# Mutating a minibinder against the flagellar protein FliT

The binding site on the flagellar protein FliT from Clostridium mixes two kinds of chemistry. Its mostly helical surface presents phenylalanine, isoleucine, leucine and valine side chains among glutamates, lysines and arginines. A binder has to cover the nonpolar groups while accommodating nearby charges of both signs.

Target sequence: MIDFRIEALNIQKEFIILIDKEDFTGIEELIKKRKEFYISYSEHNSKELKEFLNSKEYRDSEIKVNLAFNLLKENVKNEIDRLKASRNASRQYQNNIAHRNGFINKKI

Starting design, a 64-residue minibinder: MSFFDDDDPGFSPEEREEYRRDAIELLRSRPDREYRELAEYIKRNPGEASGLALLAIVRRVLRQ

Predicted structure:
Amino acid sequence: MIDFRIEALNIQKEFIILIDKEDFTGIEELIKKRKEFYISYSEHNSKELKEFLNSKEYRDSEIKVNLAFNLLKENVKNEIDRLKASRNASRQYQNNIAHRNGFINKKI
Amino acid sequence: MSFFDDDDPGFSPEEREEYRRDAIELLRSRPDREYRELAEYIKRNPGEASGLALLAIVRRVLRQ
């Protein structure tokens, strides 16, 4: 009992670390760990757990995790957009570089 | 609310579908046979991959 709130918040901090590292396998494992942790705890401490989950402290931690996910999603969207822009520029550049390209850019 | 029942936290059904389409499009754009086969699998099985799995696929292909 003494550490479930600390452990719950540590799990949230761990999510942020794994998201920042883009460790998708770790995130999947942590989702499972969190689910098992809360199921196990609810069997003995369901009222206390429900009160904590509705607390401002926990809600603030959820906001932080969601922000980290949203930043990752935005980074992925930006990467896709850059790829599309690069393909357009590459087509334009290939038109110009095709003449020069056999000598200069072969190994870059 | 009931985060115990959320197997795909952080992803709405709409987001998951968007990532599914992104993954298919990106995989199909690659010359690798394995990527094209994965794209067809994802297309035929729209409910199978989680949002996290789809995002991981997209990110992996982007890094190739």

All structures and binding effects described here come from computation, and none is a laboratory measurement. Each trial makes one mutation in the running best, initially the starting design, and is compared with it.

## Trial 1: Leu55Glu

Leu55Glu, in the binder's third helix, is predicted to impair binding severely. The leucine rests against target Phe24, Leu72 and Val76, whereas the glutamate variant cannot be placed on the target with confidence. The likely cause is the cost of burying a carboxylate in a nonpolar patch. Leu55 stays.

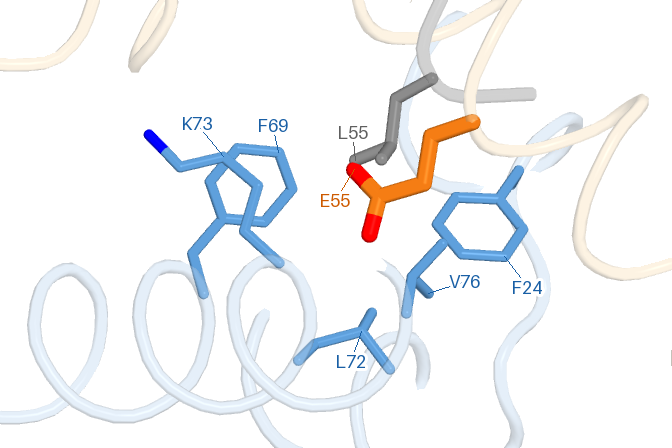
Leu55Glu near target Phe24, Leu72 and Val76, with the old side chain in gray, the new one in orange and the target's residues in blue. Dashes in these pictures mark polar contacts in a single prediction; the description keeps to bonds found in a majority of the models.

## Trial 2: Glu15Lys

With Glu15Lys, in the first helix, the design is expected to be a weaker binder. Glu15 forms a salt bridge with target Lys73, but the lysine makes no lasting contact. Reversing the charge removes an attraction and may add repulsion, and the mutation is dropped.

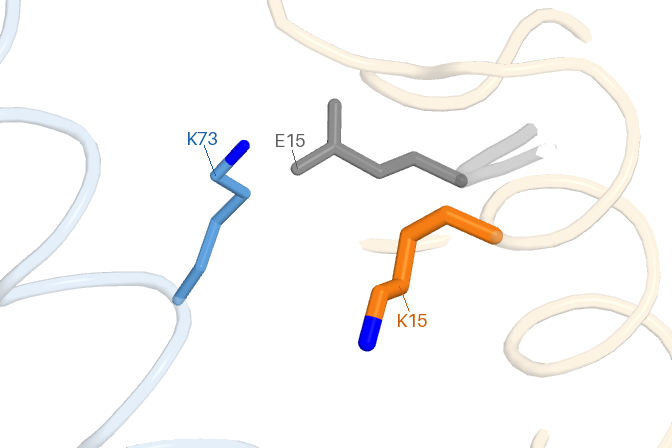
Glu15Lys beside target Lys73.

## Trial 3: Phe11Arg

The predicted effect of Phe11Arg, in the binder's N-terminal loop, is strongly negative. Phe11 lies against target Phe69 and Lys73, and with arginine no reliable binding arrangement emerges. An aromatic ring suits both a neighboring ring and the hydrocarbon stem of a lysine, while arginine probably fits less well and brings like charge toward Lys73. Phe11 is retained.

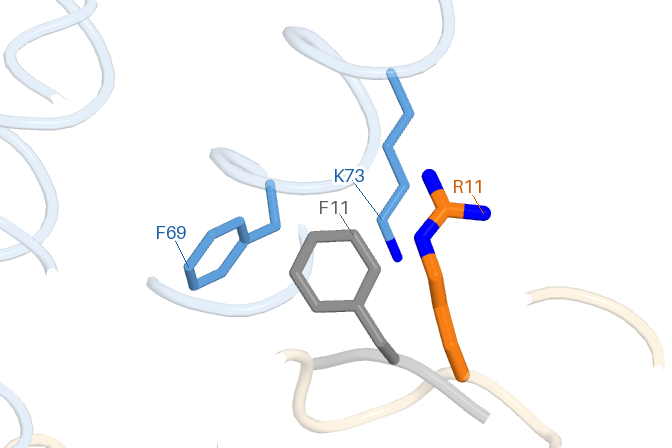
Phe11Arg with target Phe69 and Lys73, the variant superimposed on the earlier design's pose.

## Trial 4: Arg59Glu

Arg59Glu, in the third helix, is predicted to destabilize the complex greatly. Arg59 packs against target Glu22, Phe24 and Val76 and forms salt bridges with Glu22 and Glu79. Glutamate keeps only the Phe24 contact and puts a negative charge close to Glu22. Attraction apparently turns into repulsion, and the running best is unchanged.

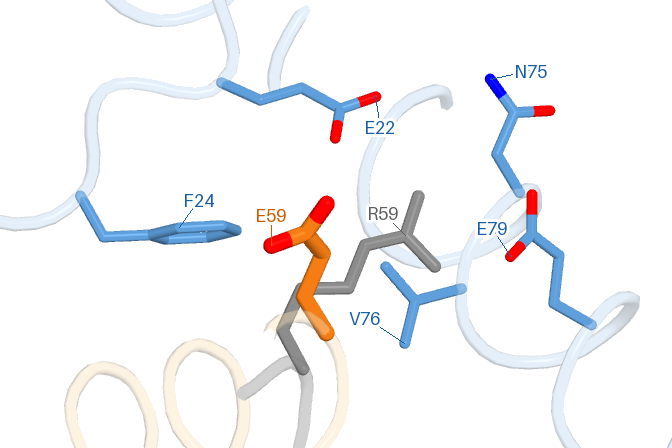
Arg59Glu among target Glu22, Phe24, Val76 and Glu79.

## Trial 5: Gly10Glu

Gly10Glu, in the N-terminal loop, is predicted to be harmless but no improvement. The backbone hydrogen bond to target Lys73 survives, as suits a bond that needs no particular side chain. Glu10 also touches target Phe69, and binder Tyr19 reaches target Ile80, without evident benefit. The mutation is not carried forward.

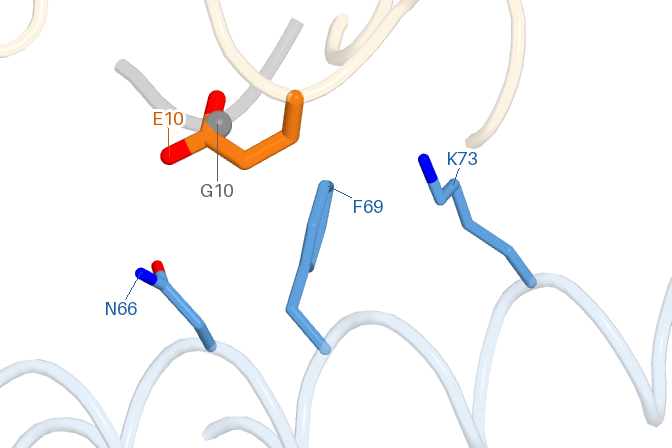
Gly10Glu near target Asn66, Phe69 and Lys73.

## Trial 6: Arg59Tyr

Arg59Tyr is predicted to be harmful, though less so than glutamate at this position. Tyrosine packs against target Glu22 and Phe24 and forms a hydrogen bond with Glu22, but it lacks arginine's salt bridges and Val76 contact. A neutral hydrogen bond seems a poor substitute for a positive charge between acidic residues. Arg59 remains.

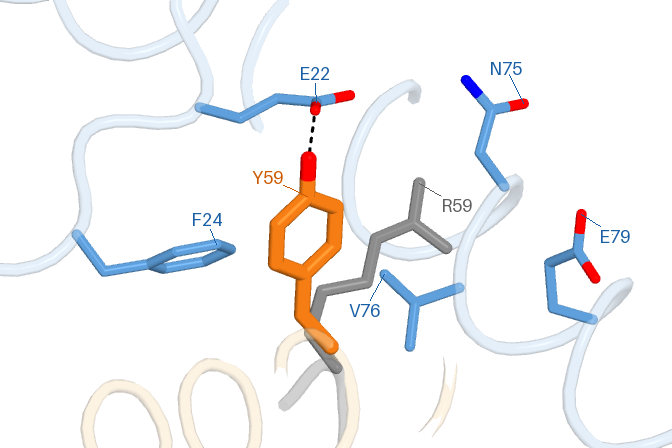
Arg59Tyr among target Glu22, Phe24, Val76 and Glu79.

## Trial 7: Phe3Met

Phe3Met, near the binder's N-terminus, is predicted to improve binding. Phe3 has no consistent contact with the target, whereas Met3 lies against target Asn66 and Phe69 and forms a backbone hydrogen bond with Asn66. Its neighbors engage as well: the backbones of binder Met1 and Ser2 bond to target Glu62, and binder Phe4 meets target Val65. The flexible, unbranched methionine may let the whole segment settle onto the surface. This variant becomes the running best.

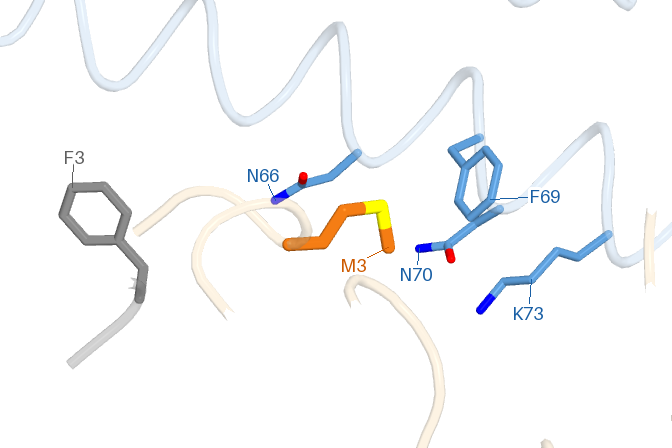
Phe3Met near target Asn66 and Phe69, with the old binder superimposed on the new pose.

## Trial 8: Ala53Arg

For Ala53Arg, in the third helix, the predicted effect is neutral. Alanine makes no persistent contact, while arginine forms a salt bridge with target Glu28. The N-terminus also shifts: binder Phe4 gains contacts with target Tyr38 and Leu53, but the hydrogen bonds from Met1 and Ser2 to target Glu62 disappear, as does Met3's packing against target Asn66. Gains and losses may cancel, and Ala53 is kept.

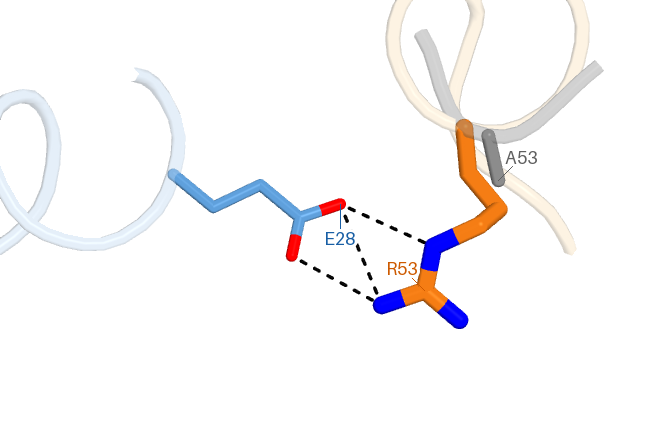
Ala53Arg beside target Glu28.

## Trial 9: Val58Ile

Val58Ile, also in the third helix, is expected to leave binding about the same. Both side chains rest on target Ile80, so the extra methylene group finds no new partner. Binder Tyr19 loses its hydrogen bond to the backbone of target Lys73 at no apparent net cost. The running best keeps valine.

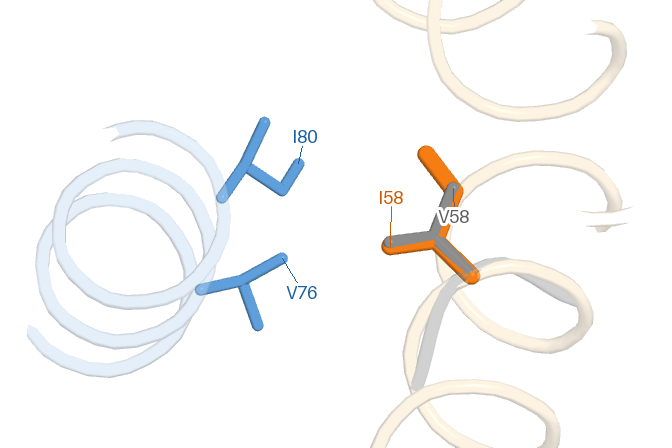
Val58Ile near target Val76 and Ile80.

## Trial 10: Arg59Phe

Arg59Phe is predicted to impair binding. Phenylalanine preserves the packing against target Glu22, Phe24 and Val76 but cannot form the salt bridges to Glu22 and Glu79. Together with the glutamate and tyrosine variants, this suggests that the position needs positive charge as well as bulk. The mutation is discarded.

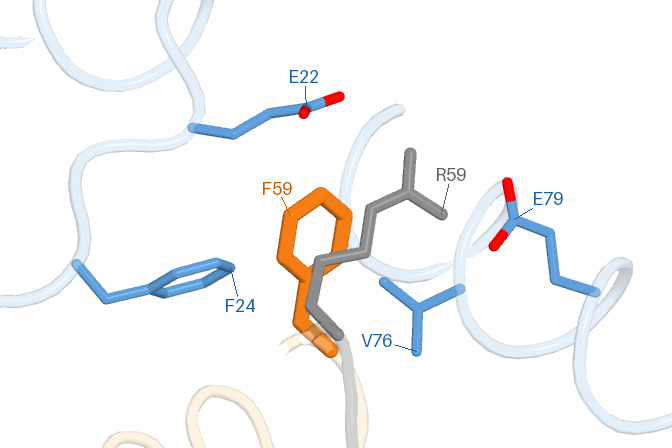
Arg59Phe among target Glu22, Phe24, Val76 and Glu79.

## Trial 11: Ser50Gly

Ser50Gly, in the loop before the third helix, is predicted to be neither helpful nor harmful. Neither residue stays in contact with the target, so the serine side chain probably contributes little to the interface. Ser50 is left in place.

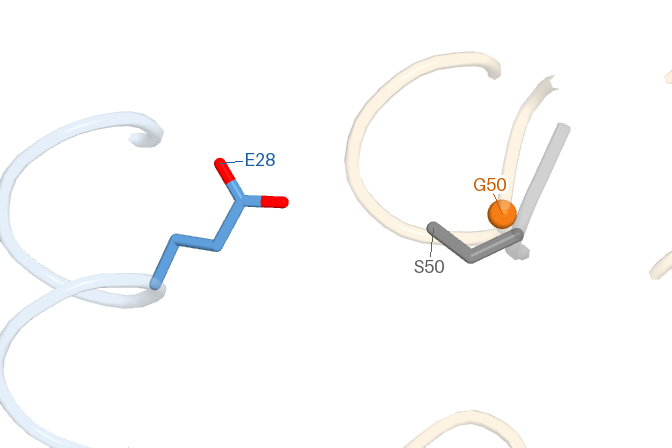
Ser50Gly with target Glu28.

## Trial 12: Phe4Asp

Phe4Asp, in the N-terminal loop, has little predicted effect. Phe4 packs against target Phe15, Ile19, Ile31, Val65 and Phe69, and aspartate keeps none of these contacts.

The segment rearranges, however. Binder Met1 gains a backbone hydrogen bond to target Asn66 and contact with Phe69, while Met3 stops packing against those residues and meets target Tyr38. Binder Ser2 loses its bond to target Glu62. The methionines may compensate for the missing ring, but the mutation is not adopted.

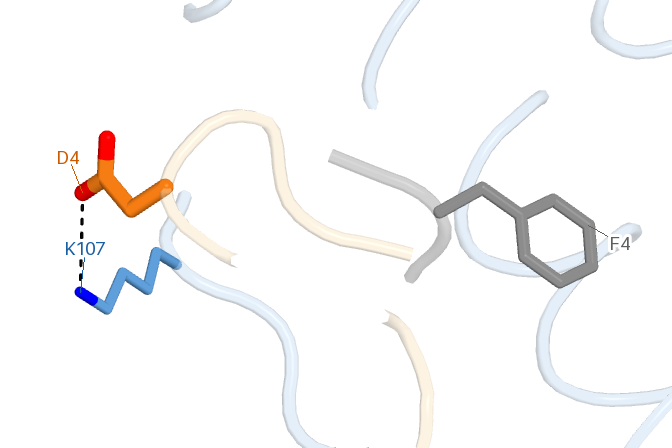
Phe4Asp with target Lys107, the old binder superimposed on the new pose.

## Trial 13: Tyr19Phe

Tyr19Phe, in the first helix, is predicted to stabilize the complex. Tyrosine hydrogen-bonds to the backbone of target Lys73, whereas phenylalanine packs against target Val76 and Lys77. Binder Glu15 also gains a salt bridge with Lys77. Without its hydroxyl, the ring may sit more closely on the valine and the lysine's nonpolar stem. The running best now carries Phe3Met and Tyr19Phe.

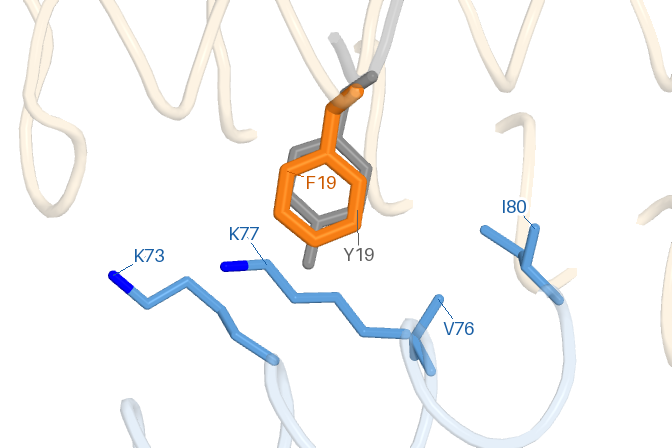
Tyr19Phe near target Lys73, Val76, Lys77 and Ile80.

## Trial 14: Ala53Arg

Ala53Arg, now combined with Phe19, is expected to give neither a stronger nor a weaker binder. Arginine again supplies the salt bridge to target Glu28 that alanine cannot make, this time with no changes elsewhere. The bridge itself therefore seems worth little, perhaps because water competes for both charges. Alanine stays.

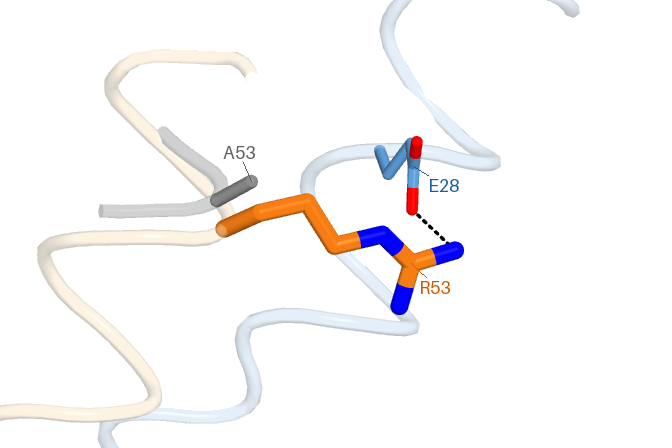
Ala53Arg beside target Glu28, in the design carrying Phe19.

## Trial 15: Leu62Phe

The predicted effect of Leu62Phe, late in the third helix, is negative. Leucine touches target Glu79, and phenylalanine extends the contact to Ile80 and Leu83. Elsewhere, binder Met1 loses its hydrogen bond to target Glu62, and binder Glu15 its salt bridge with target Lys77. The larger ring may shift the binder enough to weaken distant interactions. Leu62 is retained.

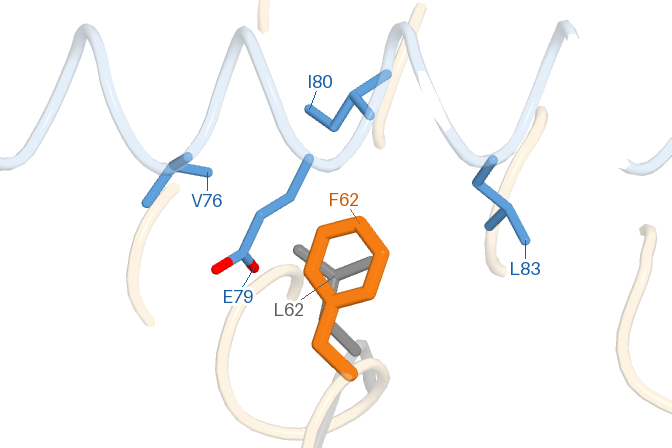
Leu62Phe near target Glu79, Ile80 and Leu83.

## Trial 16: Asp6Gly

Asp6Gly, within a run of aspartates in the N-terminal loop, is predicted to be helpful. Neither residue holds a contact with the target, and binder Leu52 loses its contact with target Phe24, so the contacts do not explain the gain. Glycine might ease a turn in the loop or reduce crowding of negative charge. The mutation joins the running best.

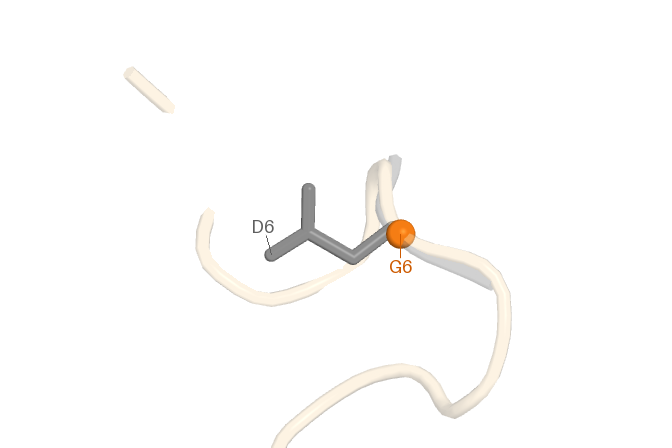
Asp6Gly, with no target residue close enough to be drawn.

## Trial 17: Phe4Asn

With Phe4Asn, the design is expected to be a weaker binder. Asparagine gives up the ring's contacts with target Phe15, Ile31, Val65 and Phe69 and forms no stable replacement. Binder Leu52 regains target Phe24, but binder Glu15 loses its salt bridge with target Lys77.

Aspartate was tolerated here in an earlier design, so the cost of losing the ring may depend on whether neighboring residues take up new contacts, as the methionines did then. Phe4 stays.

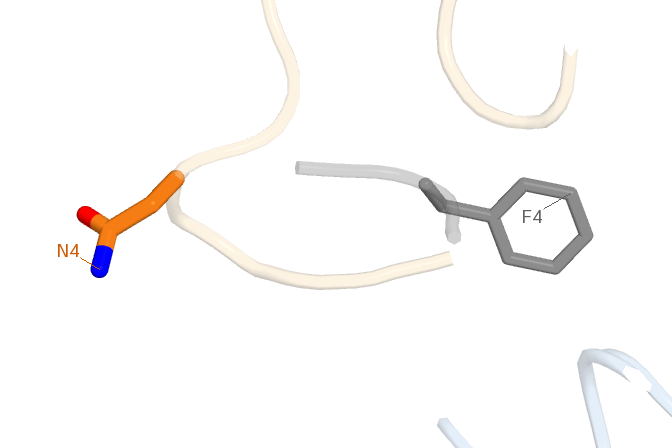
Phe4Asn, with the old binder superimposed on the new pose and no target residue close enough to be drawn.

## The final design

The overall best design carries Phe3Met, Asp6Gly and Tyr19Phe. It is expected to be a much stronger binder than the starting design, and its interface is modelled with confidence.

Final sequence: MSMFDGDDPGFSPEEREEFRRDAIELLRSRPDREYRELAEYIKRNPGEASGLALLAIVRRVLRQ

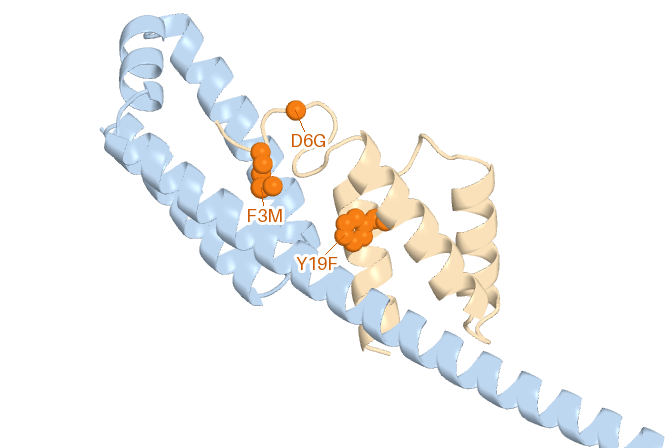
The whole final complex, with the target in pale blue, the binder in pale orange and the side chains that differ from the start as orange spheres.

## What the predictions favor against FliT

The predictions favor nonpolar side chains over the target's Phe24, Phe69 and Val76: leucine at binder position 55 and phenylalanine at 11 and 19. Charged replacements at 11 and 55 are among the most damaging mutations modelled. Binder Leu52, Ala56 and Val58 extend this nonpolar face.

Around it, the favored charges complement the target's. Binder Arg59 pairs with target Glu22 and Glu79, and neither an aromatic nor an acidic replacement matches it. Binder Glu15 pairs with target Lys73 and Lys77, and its charge is best not reversed. Binder Glu18, Asp22 and Glu25 meet target Lys77, Lys84 and Arg87, respectively, though their contributions are untested.

In the N-terminal loop, the predictions favor methionine at position 3 and glycine at 6. Phenylalanine is the safer choice at 4, although its loss is tolerated in one case. Additional contacts alone are a poor guide: a salt bridge from position 53 brings no predicted gain, and a larger ring at 62 is predicted to impair binding despite touching more of the target.